An arginine stands out at this site on a histidine kinase from a Rhizobium species. Set among largely nonpolar helices, it offers a binder both a charged tip and a long stem to lean against.

Target sequence: MTIPAKSVMTTSLVTVSPDTTVAEAARRMLIHHVTALPVVDPDNRPLGLISEGDVMRHFGAQFQSKRAQWLRMLAEGEALAPEFLAEIRLNQQQVREIMHTTIISADEEASLAELADLMLRHGIKRVPILRDGVLVGIVSRADVVRAVVEKLDDLLEPTG

Starting binder, a 70-residue miniprotein: MSISELKAANKILYPIFRSILKSNGNPEEEEYFDEKFDRIVENDDEGSPESYIRFYELLLRFFDRYVEEE

The predicted pose of the binder on its target:
């Protein structure tokens, strides 16, 4: 079975610019229930990727046991405690300073088999999908599984 | 639907299974599922419809527990 990335990808993307603050990136991750955000230029070309892991490695070492609380505090800034406000001011770094700039991506015509291989070989959970160098979607491991299972169920047993 | 389509599905899904195991870092779960996959390979005729079905069912059981955590 050959299913292209474009038929299963999420196109309602949440992205950031390299000039976005790490706090705002964390807020978008929290609000949109995602663990990583593509970093794009004004033409929507991918420049990098920033993840919860990137934020935790650079800013959250002392709060490692309270990861969710740390990310919420970073995203909300002013809501929780005076000492947190001081830390936010110290952590006004931009996404460009901590993002991964080596991007593993795939073309929109890439097969799900190719995407699964990329995810395994590179240890990534999501693959940005490009058309002519422009970010048009993202495919997660869950997207691949859902698509294959749904396709196979349609072919094996029309149980609807 | 043919065995070739089931085989193709397993070929896509097994790398996803390995990818999830690699990112979760739970050696007891890795050993548990590796042993179960090895039993299917050891106990079934290679290439039989039943072996591909059991392989697929094991992958689905794993995904029901783990794929939501992305």
């Amino acid at each position: 079975m050959t299913i292209p990335a474009k038929s299963v990808m999420t196109t309602s993307l949440v992205t950031v610019s390299p000039d976005t603050t790490v706090a705002e990136a964390a807020r978008r991750m929290l609000i949109h229930h995602v663990t990583a955000l593509p970093v794009v230029d004004p033409d929507n070309r991918p420049l990098g990727l920033i993840s919860e892991g990137d934020v935790m490695r650079h800013f959250g070492a002392q709060f490692q046991s309270k990861r969710a609380q740390w990310l919420r505090m970073l995203a909300e800034g002013e809501a929780l405690a005076p000492e947190f406000l001081a830390e936010i001011r110290l952590n006004q770094q931009q996404v460009r300073e901590i993002m991964h700039t080596t991007i593993i991506s795939a073309d929109e015509e890439a097969s799900l088999a190719e995407l699964a291989d990329l995810m395994l070989r590179h240890g990534i959970k999501r693959v940005p999908i490009l058309r002519d160098g422009v970010l048009v979607g993202i495919v997660s491991r869950a997207d691949v599984v859902r698509a294959v299972v749904e396709k196979l169920d349609d072919l094996l047993e029309p149980t609807g | 639907m043919s065995i070739s389509e089931l085989k193709a599905a397993n070929k896509i899904l097994y790398p996803i299974f390995r990818s999830i195991l690699k990112s979760n870092g739970n050696p007891e779960e890795e050993e548990y599922f590796d042993e179960k996959f090895d039993r299917i390979v050891e106990n079934d005729d290679e290439g039989s419809p039943e072996s591909y079905i059991r392989f697929y069912e094991l992958l689905l059981r794993f995904f029901d527990r783990y794929v939501e955590e992305e």

That arginine is the target's Arg141. In the starting model, the binder's first helix ran past it and along a greasy surface including Ala116, Leu120, Val145 and Val148, with the third helix and tail alongside. All structures and binding effects here came from computation, not measurement. Each trial mutated the binder and was compared with the baseline, the best design up to that point.

## Trial 1: Positions 9, 18 and 63

With A9L, R18I and F63M, the binder was predicted to bind much more weakly. Leu9 pressed against target Met1 and Leu152, which alanine had only grazed, while Ile18 and Met63 kept their predecessors' partners. Binder Leu13 and Ile16 both lost target Val145, so the first helix may have shifted.

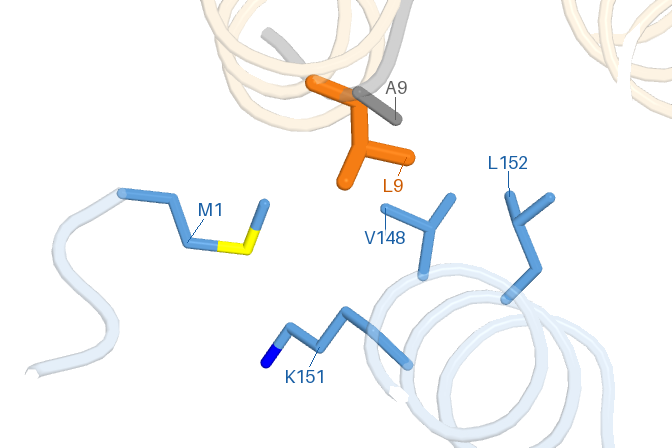
A9L near target Met1, Val148, Lys151 and Leu152, with the old side chain gray, the new one orange and target residues blue. Throughout, dashed lines are the polar contacts of just the one model drawn; the text goes by what most predictions agree on, which may be fewer bonds.

## Trial 2: Positions 5, 19 and 70

E5Y, S19M and E70Y underperformed badly in silico, leaving no reliable model of the complex. Binder Ser19 had hydrogen-bonded to target Arg141, and Glu70 had formed a salt bridge with it. Losing that hydroxyl and that charge may have mattered, though the mutations were not tested separately.

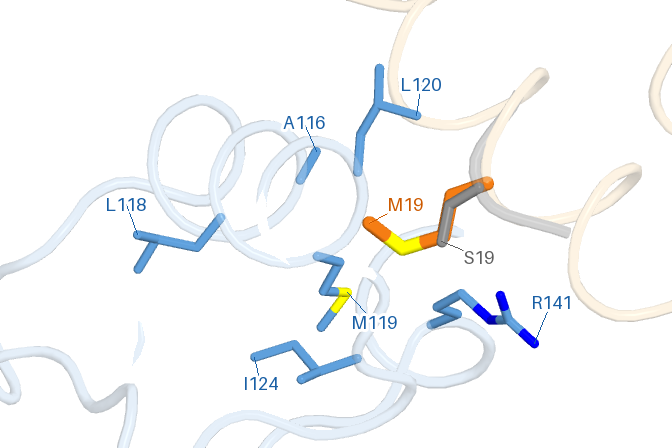
S19M laid onto the baseline pose, near target Met119, Leu120 and Arg141.

## Trial 3: Positions 18, 60 and 63

Predicted binding weakened sharply with R18G, L60V and F63V. Val60 gained a firmer contact with target Val149 and Val63 still reached Val145, but Gly18 all but let go of Leu120. Binder Ile16 also lost Val145. Glycine tends to destabilize helices, which could have added to the cost.

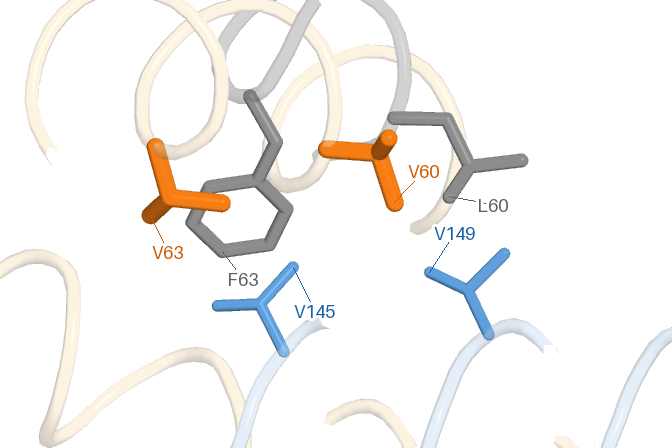
F63V and L60V beside target Val145 and Val149.

## Trial 4: Positions 5, 20 and 70

The combination of E5V, I20V and E70Y fell far below the baseline in silico. Its placement was too uncertain to read contacts from. Binder Glu5 had rested on target Leu155, and both Ile20 and Glu70 on Arg141, so both ends of the interface were altered at once.

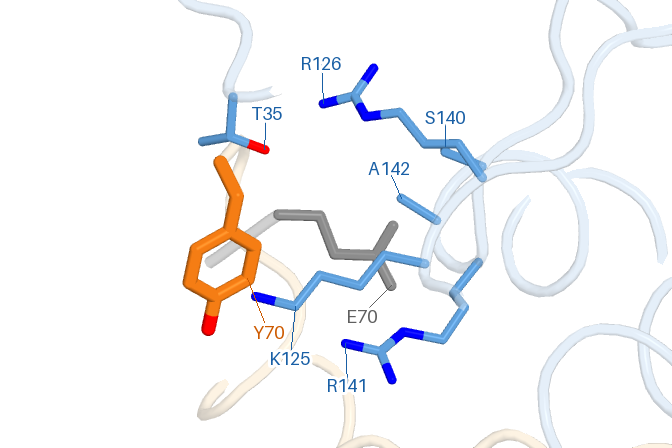
E70Y laid onto the baseline pose, near target Lys125, Arg126, Arg141 and Ala142.

## Trial 5: Position 12

I12V alone was predicted to bind much more weakly. Binder Ile12, in the first helix, had nestled among target Met1, Leu112, Ala113 and Val148. Valine, smaller by one carbon, no longer reached Met1, suggesting that this hydrophobic hollow needs to be well filled.

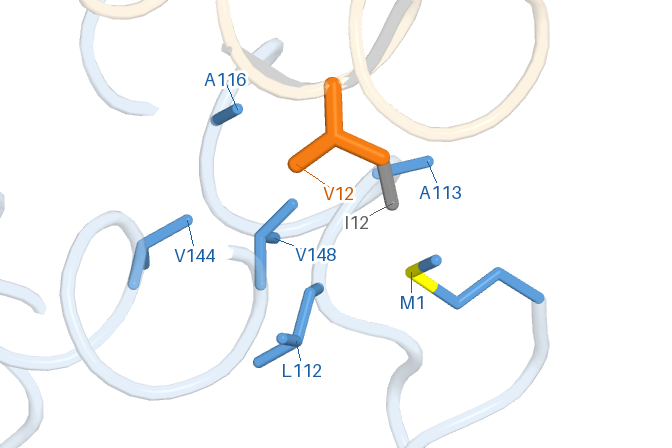
I12V among target Met1, Leu112, Ala113 and Val148.

## Trial 6: Positions 1, 13 and 23

A large drop in predicted binding followed M1S, L13A and S23E. Ser1 lost target Leu156, Ala13 lost Val145, and binder Ile12 and Ile16 shed contacts too. Glu23 replaced a hydrogen bond with salt bridges to target Lys125 and Arg141, which apparently could not offset the lost packing.

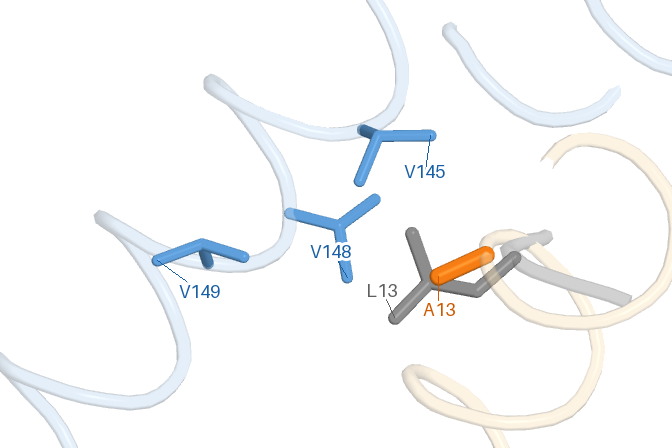
L13A beside target Val145, Val148 and Val149.

## Trial 7: Positions 12, 13 and 56

I12V, L13I and Y56R underperformed heavily in silico, and no dependable pose emerged. I12V had already been costly alone. The other mutations reshaped the side chain against target Val145 and Val148 and put a charge where Tyr56 had met Leu152, but their share is unknown.

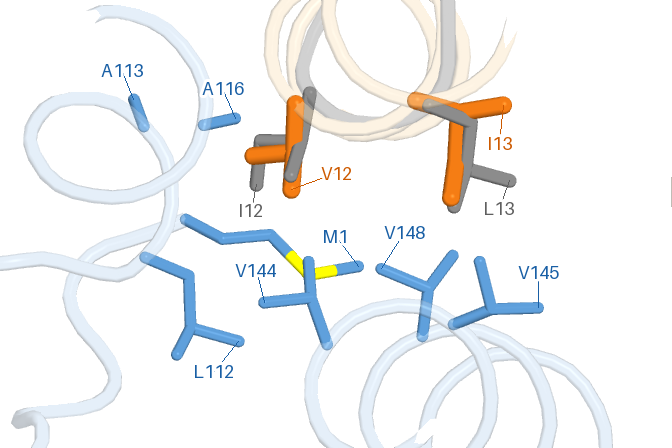
I12V and L13I with target Leu112, Ala113, Val145 and Val148.

## Trial 8: Positions 13, 63 and 67

The variant carrying L13S, F63Y and V67I was predicted to bind far more weakly. Ile67 kept valine's contacts, but small, polar Ser13 lost target Val145, and Tyr63 left it to hydrogen-bond with Arg146. Uncovering that nonpolar spot plausibly cost more than the new bond returned.

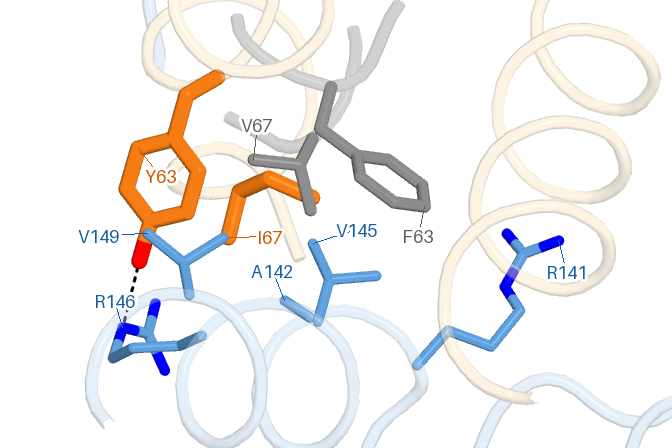
V67I and F63Y near target Ala142, Val145 and Arg146.

## Trial 9: Position 12

On its own, I12Y underperformed by a wide margin in silico. The binder could no longer be placed with confidence. Tyrosine is probably too bulky for the hollow by target Leu112 and Val148. Taken with I12V, this pointed to a narrow size preference.

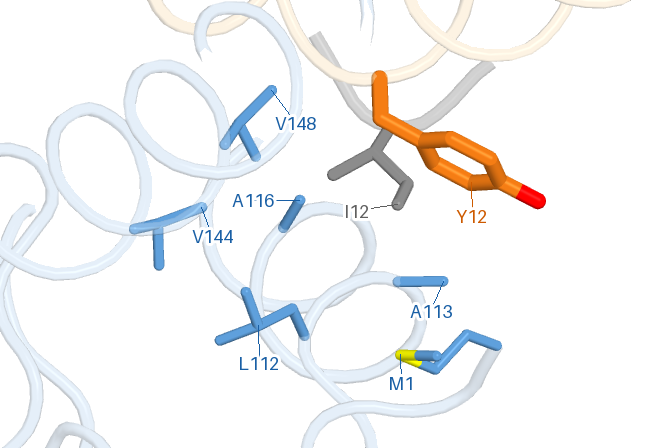
I12Y with target Met1, Leu112, Ala113 and Val148.

## Trial 10: Position 61

R61K was predicted to bind more tightly and became the baseline. Neither arginine nor lysine at this third-helix position touched the target consistently. Elsewhere, binder Tyr66 gained a hydrogen bond to target Arg141, while Glu70 no longer held its salt bridge. Any benefit was presumably indirect, and the contacts do not show how it arose.

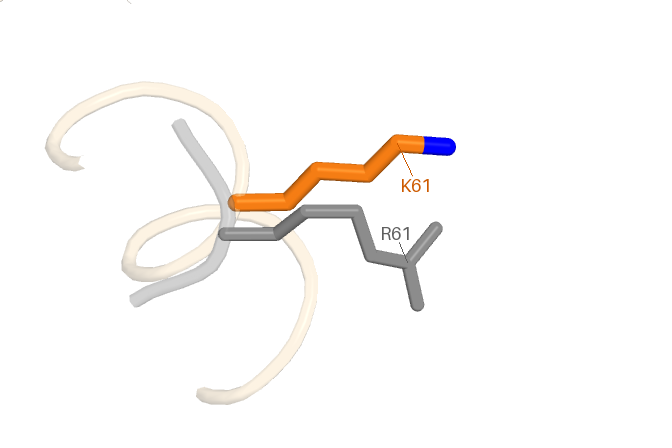
R61K, with no target residue close enough to be drawn.

## Trial 11: Positions 5, 22 and 23

Adding E5D, K22I and S23E gave weaker predicted binding. Asp5 stayed on target Leu155, and Glu23 formed a salt bridge with Arg141. However, Ile22 could not reproduce lysine's hydrogen bond to the Leu120 backbone, and Arg141 lost its bonds to binder Tyr66 and the Ser19 backbone. The salt bridge may have displaced existing interactions.

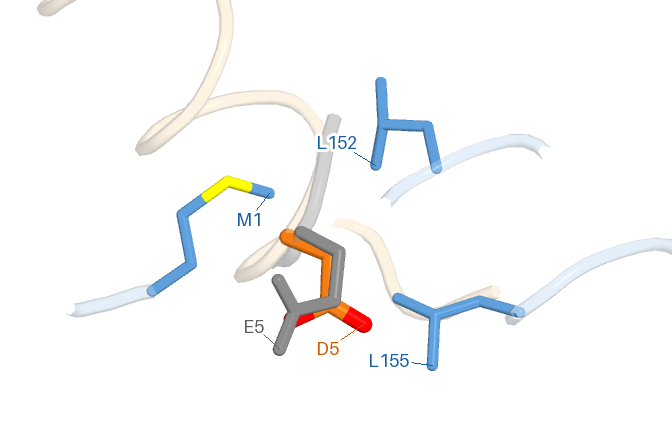
E5D beside target Met1, Leu152 and Leu155.

## Trial 12: Positions 6, 12 and 22

L6K, I12M and K22R left the binder far behind the baseline in silico, without a trustworthy pose. Lys6 put a charge where leucine had brushed target Leu152, while Arg22 kept lysine's charge. Given the earlier results at position 12, swapping branched isoleucine for flexible methionine was a likely contributor.

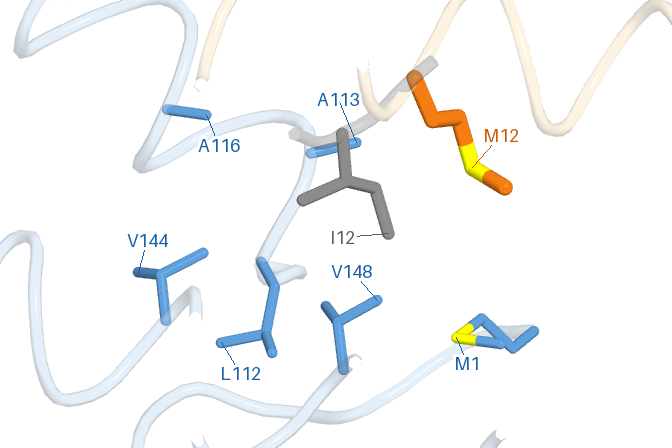
I12M laid onto the baseline pose, among target Met1, Leu112, Ala113 and Val148.

## Trial 13: Positions 5, 9 and 18

Much weaker binding was predicted for E5A, A9L and R18K. The original residues had met target Leu155, Leu152 and Leu120, respectively. Position 5 shrank while position 9 grew, a turn apart on the first helix, but the model was too uncertain to show what followed.

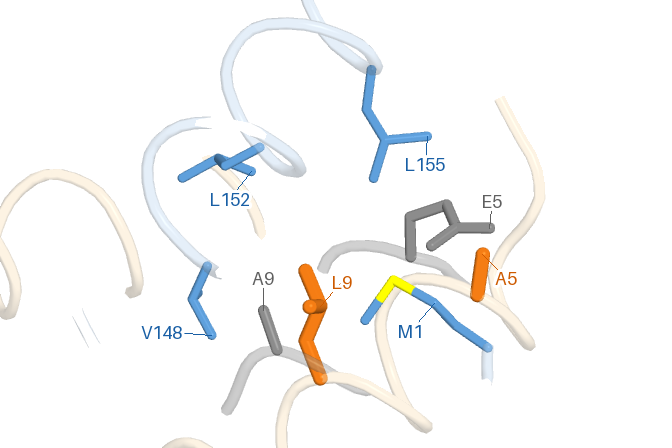
A9L and E5A with target Met1, Val148, Leu152 and Leu155.

## Trial 14: Positions 13, 20 and 60

Together, L13Y, I20V and L60R underperformed severely in silico. No convincing complex was found. Tyrosine may have crowded target Val145 and Val148, where leucine had fitted. Val20 also offered Arg141 less surface, and Arg60 brought a charge near nonpolar Val149.

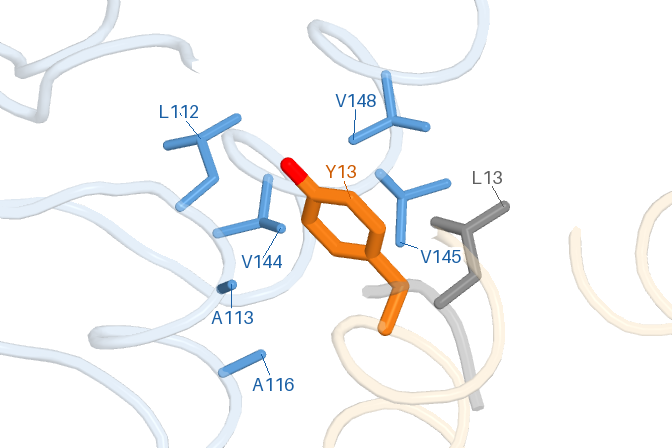
L13Y laid onto the baseline pose, near target Val144, Val145 and Val148.

## Trial 15: Positions 23, 66 and 70

S23G, Y66F and E70R were predicted to bind far more weakly. The first two removed hydroxyls that had hydrogen-bonded to target Arg141, and neither replacement kept a lasting contact. At the binder's tail, Arg70 sat near target Arg146, where the positive charges probably repelled each other.

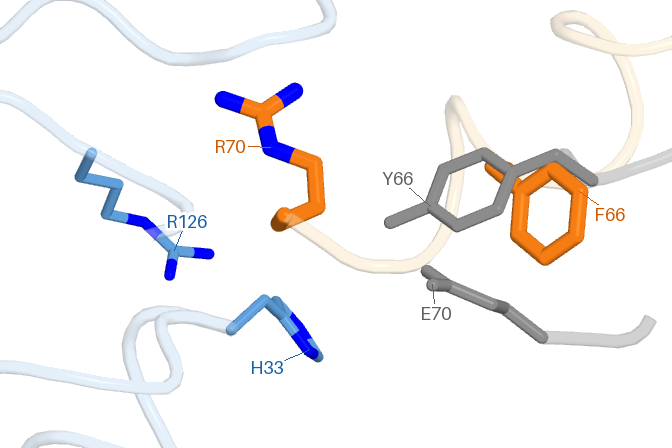
E70R and Y66F with target His33 and Arg126, the old binder laid onto the new pose.

## Trial 16: Position 15

The single mutation P15A underperformed in silico. Alanine still touched target Ala116, as proline had, but binder Ile12 lost target Met1. Although alanine usually suits a helix better, proline may have shaped this one so that Ile12 sat properly.

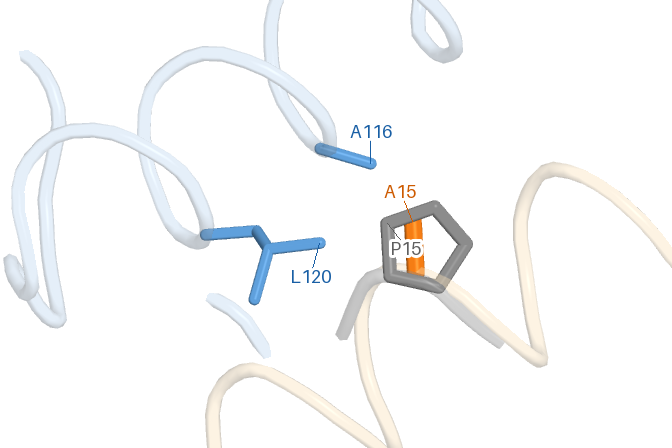
P15A beside target Ala116 and Leu120.

## Trial 17: Positions 5, 56 and 70

With E5D, Y56I and E70L, the design was predicted to bind more tightly, and all three mutations were carried forward. Asp5 and Ile56 kept their contacts with target Leu155 and Leu152. Leu70 settled against Arg141 and Ala142, where glutamate had been making no stable contact.

Binder Met1, Pro15 and Leu60 also gained nonpolar contacts, though Ile16 lost target Val145 and hydrogen bonds from Lys22 and the Ser19 backbone disappeared. Broader packing may explain the gain, but no single mutation can be credited.

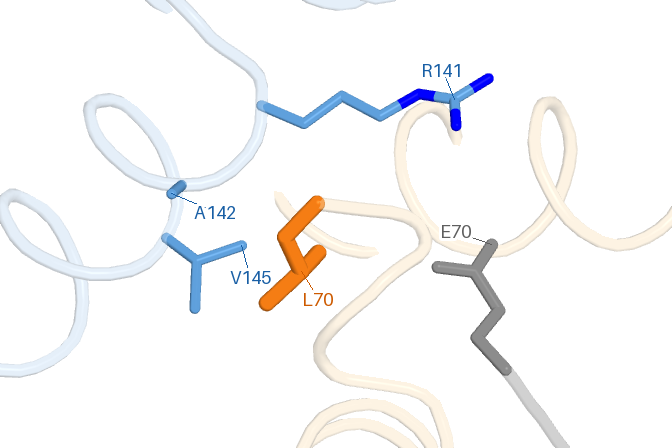
E70L beside target Arg141, Ala142 and Val145, the old binder laid onto the new pose.

## Trial 18: Positions 8, 9 and 53

A8E, A9L and I53V underperformed the new baseline in silico. Glu8 reached target Met1, Val53 reached Leu156, and Leu9 spread from Leu152 to Met1, Val148 and Lys151. Yet binder Ile12 lost target Met1, and the binder's own Met1 lost Leu155. Extra bulk may have disturbed the existing fit.

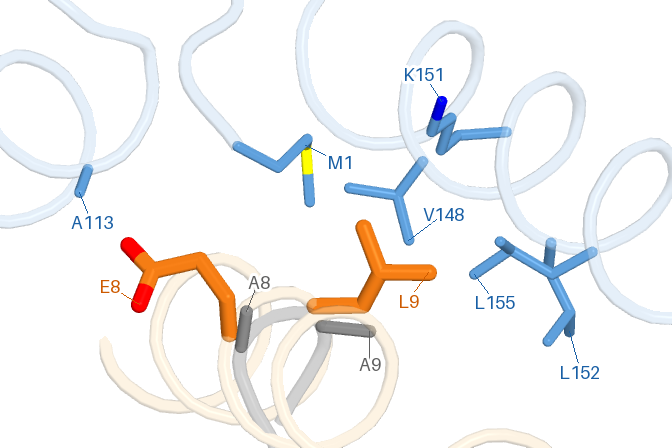
A9L and A8E near target Met1, Val148, Lys151 and Leu152.

## What this target wants

The best design came from trial 17 and differed from the start by E5D, Y56I, R61K and E70L. It outperformed the starting binder in silico, with a confidently modelled interface.

Final sequence: MSISDLKAANKILYPIFRSILKSNGNPEEEEYFDEKFDRIVENDDEGSPESYIRFIELLLKFFDRYVEEL

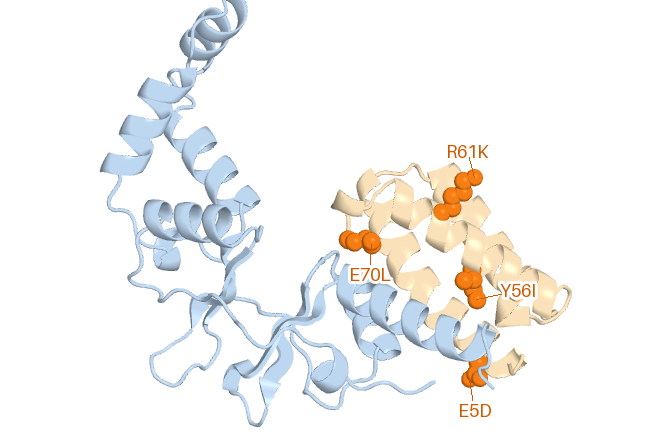
The final complex, with the target pale blue, the binder pale orange and side chains that differ from the start as orange spheres.

The predictions favored a closely fitted hydrophobic face on the binder's first helix. The clearest preferences, each tested by single mutations, were Ile12 in the hollow by target Leu112, Ala113 and Val148, and Pro15 over Ala116. Around them, Leu13 covered target Val145 and Val148, and Ile16 lay against Ala116, Arg141 and Val144. Binder Met1, Ala9, Ile56, Leu60 and Phe63 extended the nonpolar cover along the target from Leu156 to Val145. Away from the interface, lysine was preferred to arginine at binder position 61.

At target Arg141, the models favored a mixed setting: hydrogen bonds from binder Ser19 and the Glu69 backbone, with nonpolar support from Ile20 and Leu70. The best design had no salt bridge there.

The predictions argued against shrinking or enlarging Ile12. More tentatively, since these changes came in groups, they disfavored replacing Leu13, putting leucine at position 9, stripping hydroxyls near target Arg141 and placing a positive charge near Arg146.